Mutational analysis of a nanobody designed against a Serratia DUF3850 protein

The target is a DUF3850 domain-containing protein from Serratia, with the sequence: MVKKHHLKIHPEHLAAVNCGAKRAEFRINDRDFAVGDLLSLNGYTKFGHLEGFTGEHIWVRITHITDLAEWAPGYVMLSIERGPFKC

The starting nanobody, numbered sequentially along its chain, is: EVQLVESGGGLVQAGGSLRLSCAASGRTFSIALMGWFRQAPGKERTFVARIIRRKGTTYYADSVKGRFTISRDNAKNTVYLQMNSLKPEDTAIYYCAAAEDISYPGEYDYWGQGTQVTVSS

A model of the two together, with the target as the first chain:
């Protein structure tokens, strides 16, 4: 069963994903991430007085999961690809 | 907007036990991971243990594995560090830290003030 995960992402990283430069996400493994799941990456800022969602987002699909246990226990690297996806 | 308050530190003889607590307050709903670090005099702060808030999965530094246990009470937004079989080399200031679900490895958004643990021989 394909799950959809809604995640916050820094605006700089969202831009890099959107232009194709960034193809991986480092995340706390606090969700049941699986290959084939979808991520809604929602732009979010915590800088100073401007905390909040930017209103921008992108959908990506998890293509591979790498456990980072030896370097960053509790984190995974999610390999991702942008759509097109069926709605 | 999240505050972390540690308690439970003190002086203990080698082989003894202590239990540290870290209570989180404020906008805690965004916290995905909590953990403990320690800093001995003249040394860098080092990882001790962390727990994933939603899953309860725990991770430990090799130096404390088998002796320390991290646990959580999500209803109280509190994590605990049970420290058994304490050694003089465990002497340090112990810091609680918390990370939001936007953070990357090594990136902690909130830190406590620290609590001193001193283990005498």
């Amino acid at each position: 069963m394909v799950k959809k995960h809604h995640l916050k992402i820094h605006p700089e990283h969202l831009a890099a994903v959107n232009c194709g430069a960034k193809r991986a996400e480092f995340r706390i493994n606090d969700r049941d991430f699986a290959v084939g799941d979808l991520l809604s990456l929602n732009g979010y800022t915590k800088f100073g007085h401007l905390e909040g969602f930017t209103g921008e987002h992108i959908w990506v699909r998890i293509t591979h999961i790498t456990d980072l246990a030896e370097w960053a226990p509790g984190y995974v690297m999610l390999s991702i690809e942008r759509g097109p996806f069926k709605c | 907007e999240v505050q972390l308050v540690e308690s439970g530190g003190g002086l203990v003889q080698a082989g003894g036990s202590l239990r540290l607590s870290c209570a989180a307050s404020g906008r805690t709903f965004s916290i995905a991971l909590m953990g403990w670090f320690r800093q001995a005099p003249g040394k860098e702060r080092t990882f001790v243990a962390r727990i994933i808030r939603r899953k309860g999965t725990t991770y430990y530094a090799d130096s404390v594995k088998g002796r320390f246990t991290i646990s959580r009470d999500n209803a109280k937004n509190t994590v605990y560090l049970q420290m058994n079989s304490l050694k003089p080399e465990d002497t340090a200031i112990y810091y609680c830290a918390a990370a939001e679900d936007i953070s990357y490895p090594g990136e902690y958004d909130y830190w406590g003030q620290g609590t001193q643990v001193t283990v005498s021989s």

All structures and binding effects described here come from computation rather than measurement.

The first variant is D101S+Y104S, both in the binder's CDR3. D101 forms a salt bridge with target R31 and a backbone hydrogen bond to target R27, while Y104 rests against target H13. The prediction is essentially no change from the starting design, which remains the running best. S101 keeps the backbone bond but not the salt bridge, and S104 makes no steady contact, suggesting that neither original side chain is essential in this pose.

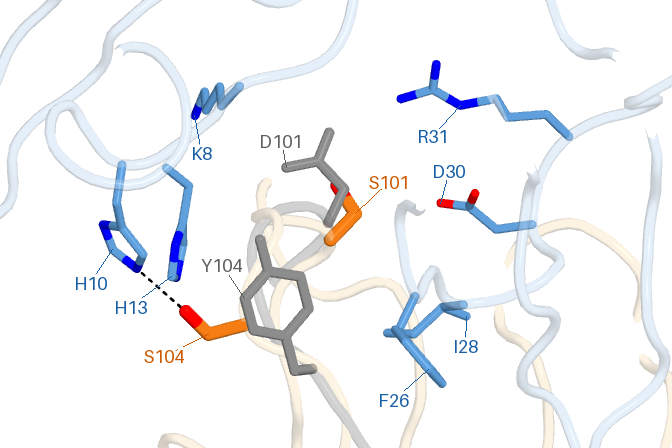
D101S+Y104S near target H13 and R31, with old side chains in gray, new ones in orange and target residues in blue. These views use one predicted model apiece and draw its polar contacts as dashes; the description keeps to bonds found in a majority of the models.

K55W+D101A replaces D101 together with K55 in CDR2, which hydrogen-bonds to target N29 and R31 and pairs with target D32. Recognition of the target is predicted to improve, and this becomes the running best. W55 keeps a bond to the N29 backbone and lies against target D30 and R31, while A101 makes only glancing contact. Binder Y104 also gains a hydrogen bond to target E25. The broad indole surface may compensate for the lost salt bridges, although neither mutation is tested alone.

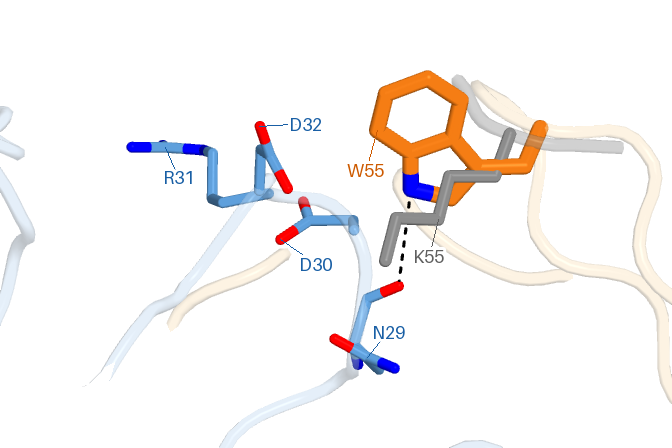
K55W beside target N29, D30, R31 and D32.

A32N+Y110Q alters A32 in CDR1, which grazes target I28 and D30, and Y110 in CDR3, which hydrogen-bonds to target K46. The predicted verdict is greatly reduced binding. No reliable pose emerges, so crowding at position 32 and loss of the tyrosine's bond are only possible explanations.

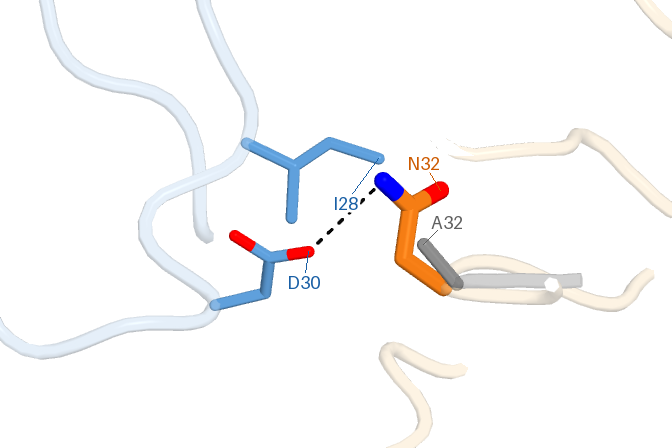
A32N beside target I28 and D30.

In R54N+Y59R+A101D, the CDR2 residues replaced are R54, bonded to the backbone of target D30, and Y59, lying over target P73 and G74; the lightly engaged A101 reverts to aspartate. This binder is expected to bind far less avidly than the running best, and its position is uncertain. Aspartate was accommodated in the starting design, which casts suspicion on the CDR2 mutations.

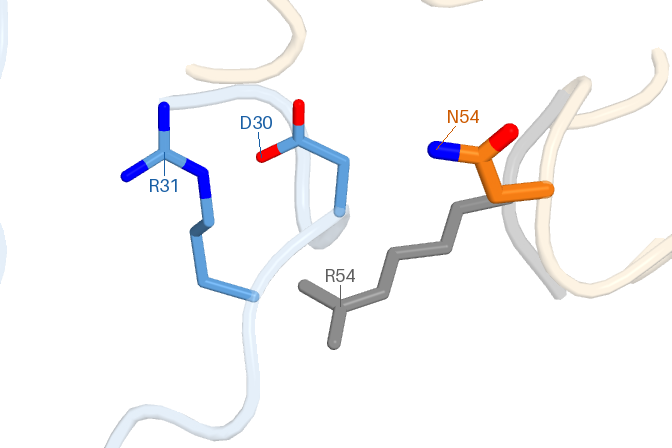
R54N near target D30 and R31, with the variant laid onto the earlier design's pose.

R50M+Y104L replaces R50 in CDR2, which bonds to the backbone of target P73 and contacts target Y75, and Y104, which now reaches target H13, K22, E25 and F26. Predicted affinity is severely compromised, with no dependable pose. Neither new side chain can reproduce the old hydrogen bonds, though the earlier tolerance of Y104S cautions against blaming position 104 alone.

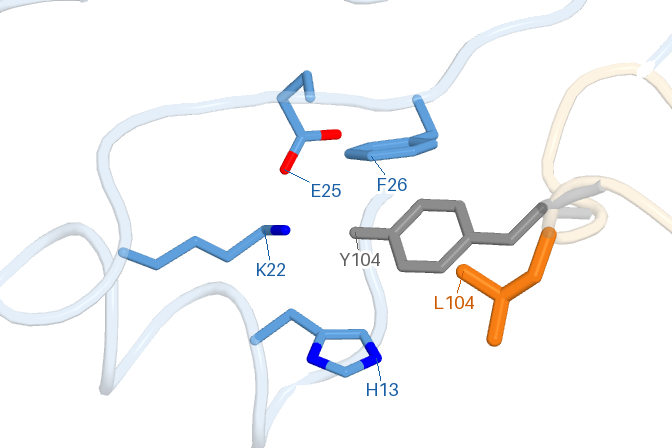
Y104L among target H13, K22, E25 and F26.

I52T+A101S+I102G+E107D changes I52 in CDR2, which touches target I28, D30 and G74, and three CDR3 residues. A101 is barely engaged, I102 lies against target K8, I9, H10 and Y44, and E107 has no stable partner. The variant shows improved binding in the model and becomes the running best, in a shifted pose. T52 retains only I28, but S101 hydrogen-bonds to target D30 and R31, G102 bonds through its backbone to target K8 and R27, and D107 engages target H10 and K46. Glycine plausibly lets the loop approach the target's strand, although the credit belongs to the whole set.

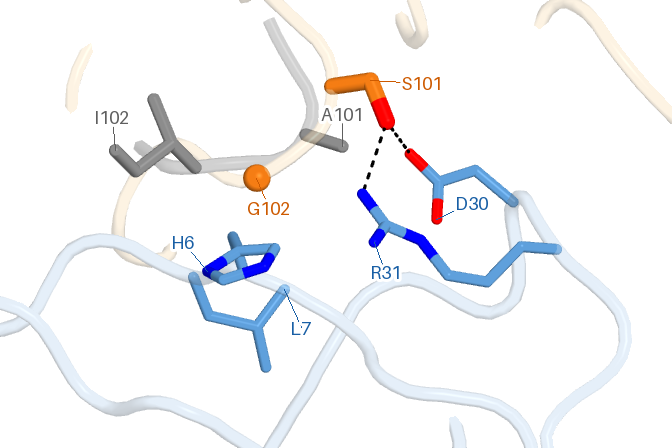
I102G+A101S near target H6, L7, D30 and R31, with the old binder laid onto the new pose.

R50F+T52I+R53W falls within CDR2, where R50 contacts target P73 and Y75, T52 touches target I28, and R53 has no steady partner. The prediction is an improvement on the running best, and all three mutations are carried forward. F50 rests on Y75, and the restored I52 spans target I28, G74 and Y75. Binder Y59 gains contact with target A72 and a bond to the P73 backbone. Nonpolar side chains appear to suit this largely hydrophobic patch; W53 stays unengaged, so the contacts assign it no role.

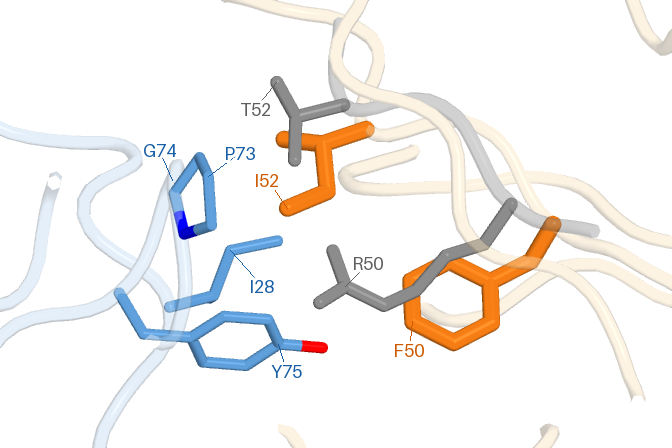
T52I+R50F against target I28, P73, G74 and Y75.

R54Y+T57I replaces R54, which now lies along target D30 and R31, bonds to the R31 backbone and pairs with target D32, and T57 in CDR2, which touches target P73. Should these mutations be made, recognition is expected to deteriorate sharply. I57 keeps the P73 contact, whereas Y54 finds no steady partner. Losing the arginine's hold on this acidic loop is the likelier cause.

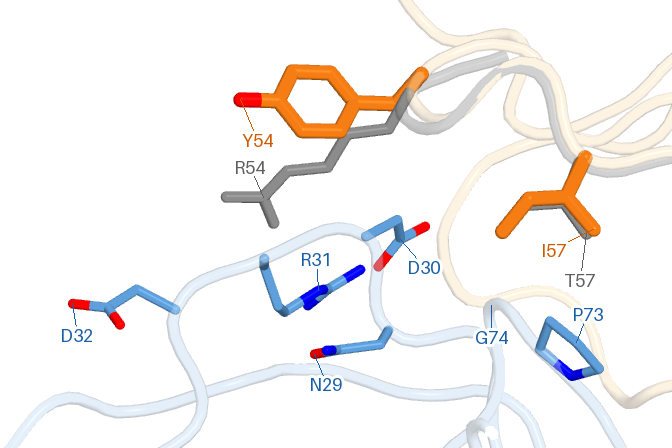
R54Y+T57I beside target D30, R31, D32 and P73.

R54G+W55S+S103W removes the same arginine, along with W55, bonded to the backbone of target N29, and S103 in CDR3, which skims target K8 and R27. The computed verdict is much weaker binding, without a trustworthy pose. Stripping two large side chains from CDR2 and adding bulk to CDR3 could each be responsible.

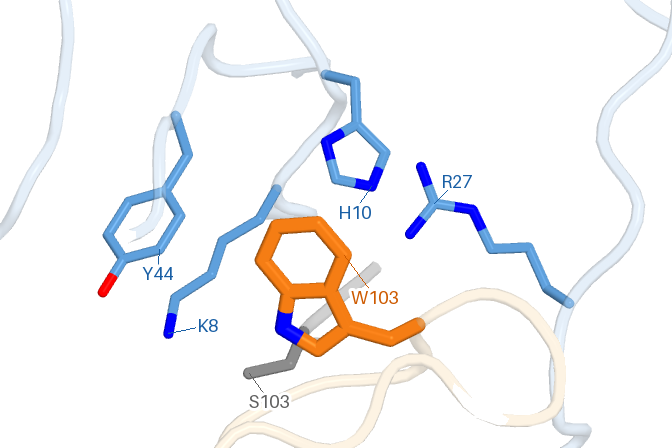
S103W near target K8, H10, R27 and Y44.

R54Y+T57D+G102D+Y104N again alters R54 and T57, at the target's acidic loop and P73. It also replaces G102, with its backbone bonds to target K8 and R27, and Y104, now against target I9, H10, H13 and R27. The binder is predicted to bind far less avidly than the running best and cannot be placed reliably. With both CDR2 and CDR3 disturbed, no single cause can be assigned.

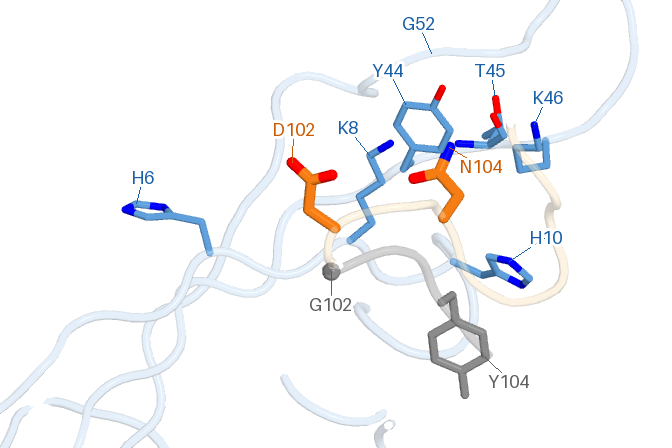
Y104N+G102D near target K8, H10 and Y44, with the variant laid onto the earlier design's pose.

A32T+I52A+P105E+D109N changes A32, against target D30, and I52, on the hydrophobic patch. In CDR3 it changes P105, against target F26 and R27, and D109, paired with target K8. Modelled affinity is heavily compromised, and no convincing pose is found. Reduced nonpolar contact, a more flexible loop and a lost charge pair may all contribute.

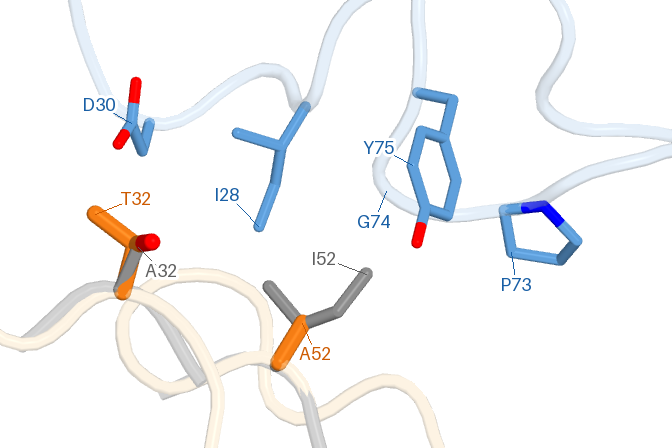
I52A+A32T near target I28, D30 and Y75, with the variant laid onto the earlier design's pose.

S101L+S103R replaces the serines flanking binder G102: S101 hydrogen-bonds to target D30 and R31, and S103 lightly touches target K8 and R27. The variant shows greatly reduced binding in the prediction, with an unresolved pose. Leucine lacks the bonding hydroxyl, and arginine would bring bulk and positive charge near basic target residues, so this stretch probably prefers small side chains.

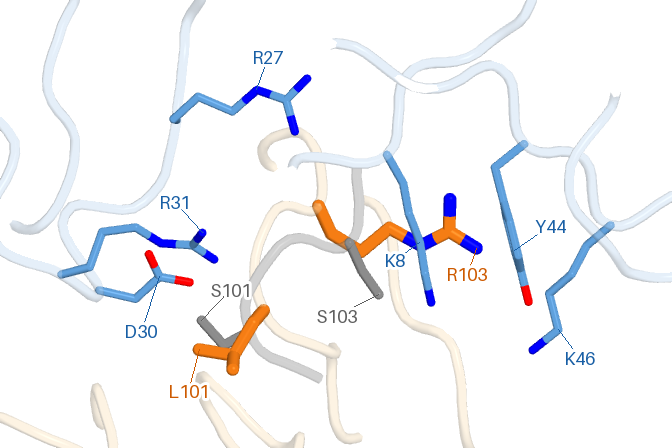
S101L+S103R near target K8, R27, D30 and R31.

F50P+I52L+W55A alters F50, on target Y75, I52, across target I28, G74 and Y75, and W55, bonded to target N29. The prediction is a regression from the running best. L52 preserves the isoleucine's contacts, but P50 disengages and A55 only brushes G74, while binder R54 loses its hold on target R31. The loss of the two aromatic side chains is the more plausible explanation.

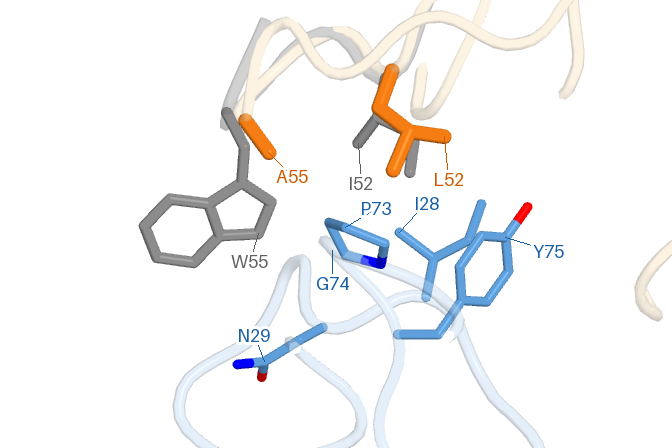
I52L+W55A beside target I28, N29, G74 and Y75.

L33M+R54H+T57I changes L33 in CDR1, which touches target I28, together with R54 at the acidic loop and T57 at target P73. Recognition is predicted to deteriorate greatly. M33 and I57 keep their partners, but H54 scarcely reaches target D30 and makes no salt bridge. This again implicates the loss of arginine, although T57I, shared with R54Y+T57I, cannot be excluded.

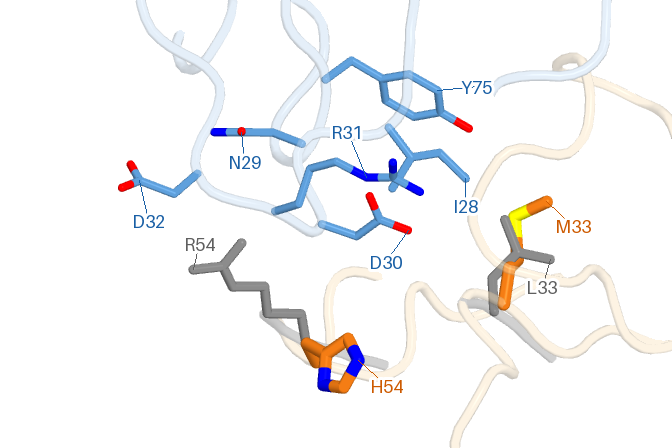
R54H+L33M near target I28, D30, R31 and D32.

A32P+F50Y+Y59W+Y108L replaces A32, on target D30, F50, on target Y75, Y59, contacting target A72, P73 and Y75, and Y108 in CDR3, whose backbone bonds to target K46. The predicted verdict is reduced binding. P32 adds contact with target I28, Y50 hydrogen-bonds to Y75, W59 keeps A72 and P73 but leaves Y75, and L108 retains the backbone bond. The salt bridge from binder D109 to target K8 disappears, which may matter, but the contacts offer no clear explanation.

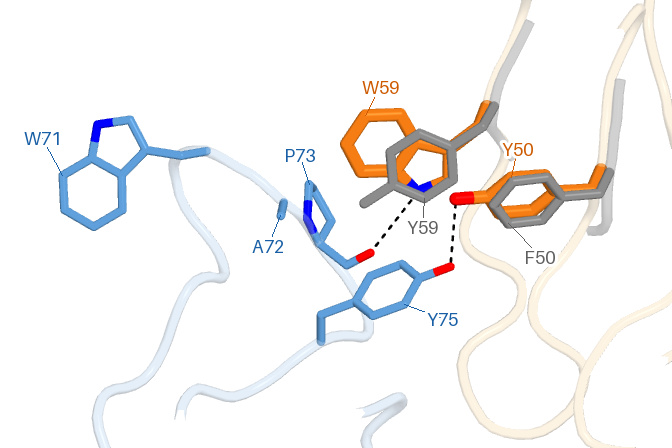
Y59W+F50Y beside target W71, A72, P73 and Y75.

Y104F+D107E makes two conservative CDR3 changes. Y104 hydrogen-bonds to target H13, and D107 bonds to target H10 while touching target K46. This binder is expected to bind much less avidly than the running best. F104 leaves H13 and R27 for a site that includes target K8, Y44 and K46, and E107 pairs with K46 but abandons H10. Binder I52 also slips off target G74 and Y75. The bonds to the histidines may therefore help position the binder in this pose.

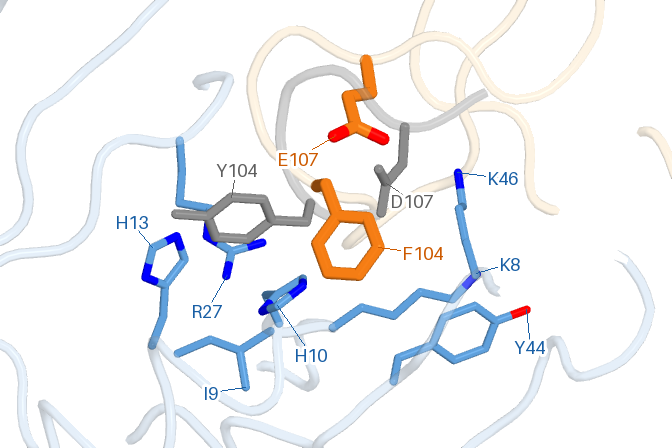
Y104F+D107E among target K8, H10, H13, Y44 and K46.

F50M+I52V replaces the phenylalanine on target Y75 and the isoleucine spanning target I28, G74 and Y75. Predicted affinity is compromised. M50 still meets Y75, but the shorter V52 barely reaches its partners, suggesting that this patch needs adequate side-chain volume as well as hydrophobicity.

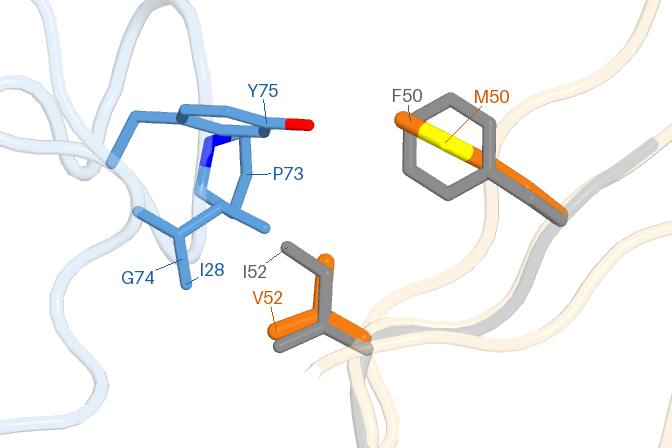
I52V+F50M against target I28, P73, G74 and Y75.

Y59G+D107I removes the tyrosine covering target A72, P73 and Y75 and the aspartate engaging target H10 and K46. The variant shows far weaker computed binding and no settled pose. Glycine offers no ring and isoleucine no hydrogen-bonding side chain, so two separate anchors are probably lost together.

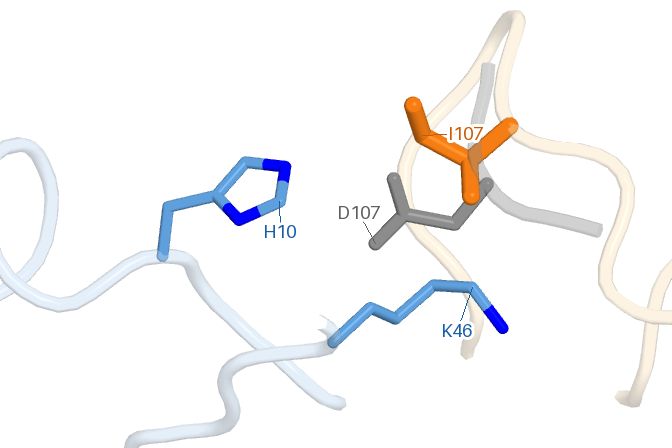
D107I beside target H10 and K46.

The best design overall thus carries R50F+R53W+K55W+D101S+I102G+E107D. It is predicted to bind far better than the starting nanobody, with moderate confidence in the modelled interface. Its sequence is: EVQLVESGGGLVQAGGSLRLSCAASGRTFSIALMGWFRQAPGKERTFVAFIIWRWGTTYYADSVKGRFTISRDNAKNTVYLQMNSLKPEDTAIYYCAAAESGSYPGDYDYWGQGTQVTVSS

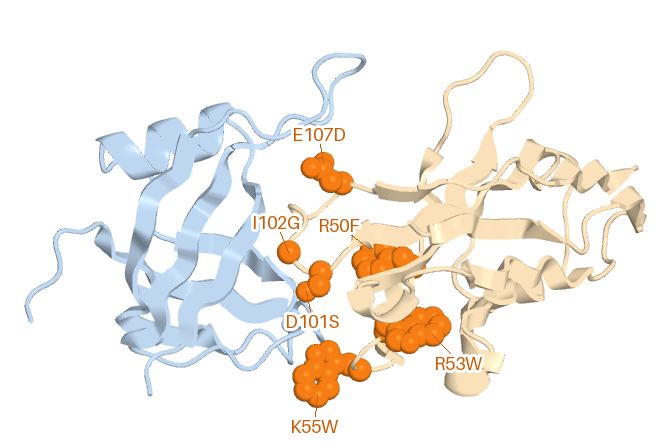
The whole final complex, with the target in pale blue, the binder in pale orange and side chains that differ from the start as orange spheres.

The predictions favor a binder that holds three regions of this target, with the caveat that every variant combines mutations. The patch formed by target I28 and A72 to Y75 suits substantial nonpolar or aromatic side chains, supplied by binder L33, F50, I52 and Y59. The target's N29 to D32 loop favors arginine at binder position 54, supported by tryptophan at 55 and a small hydrogen-bonding serine at 101. Around target K8, H10, H13, R27 and K46, the preferred CDR3 has glycine at 102 for close backbone bonding, tyrosine and proline at 104 and 105, and aspartates at 107 and 109.

The predictions argue against replacing binder R54, shrinking the side chains over the hydrophobic patch, or adding bulk at positions 101 to 103. They also disfavor seemingly mild changes that cost the hydrogen bonds to target H10 and H13.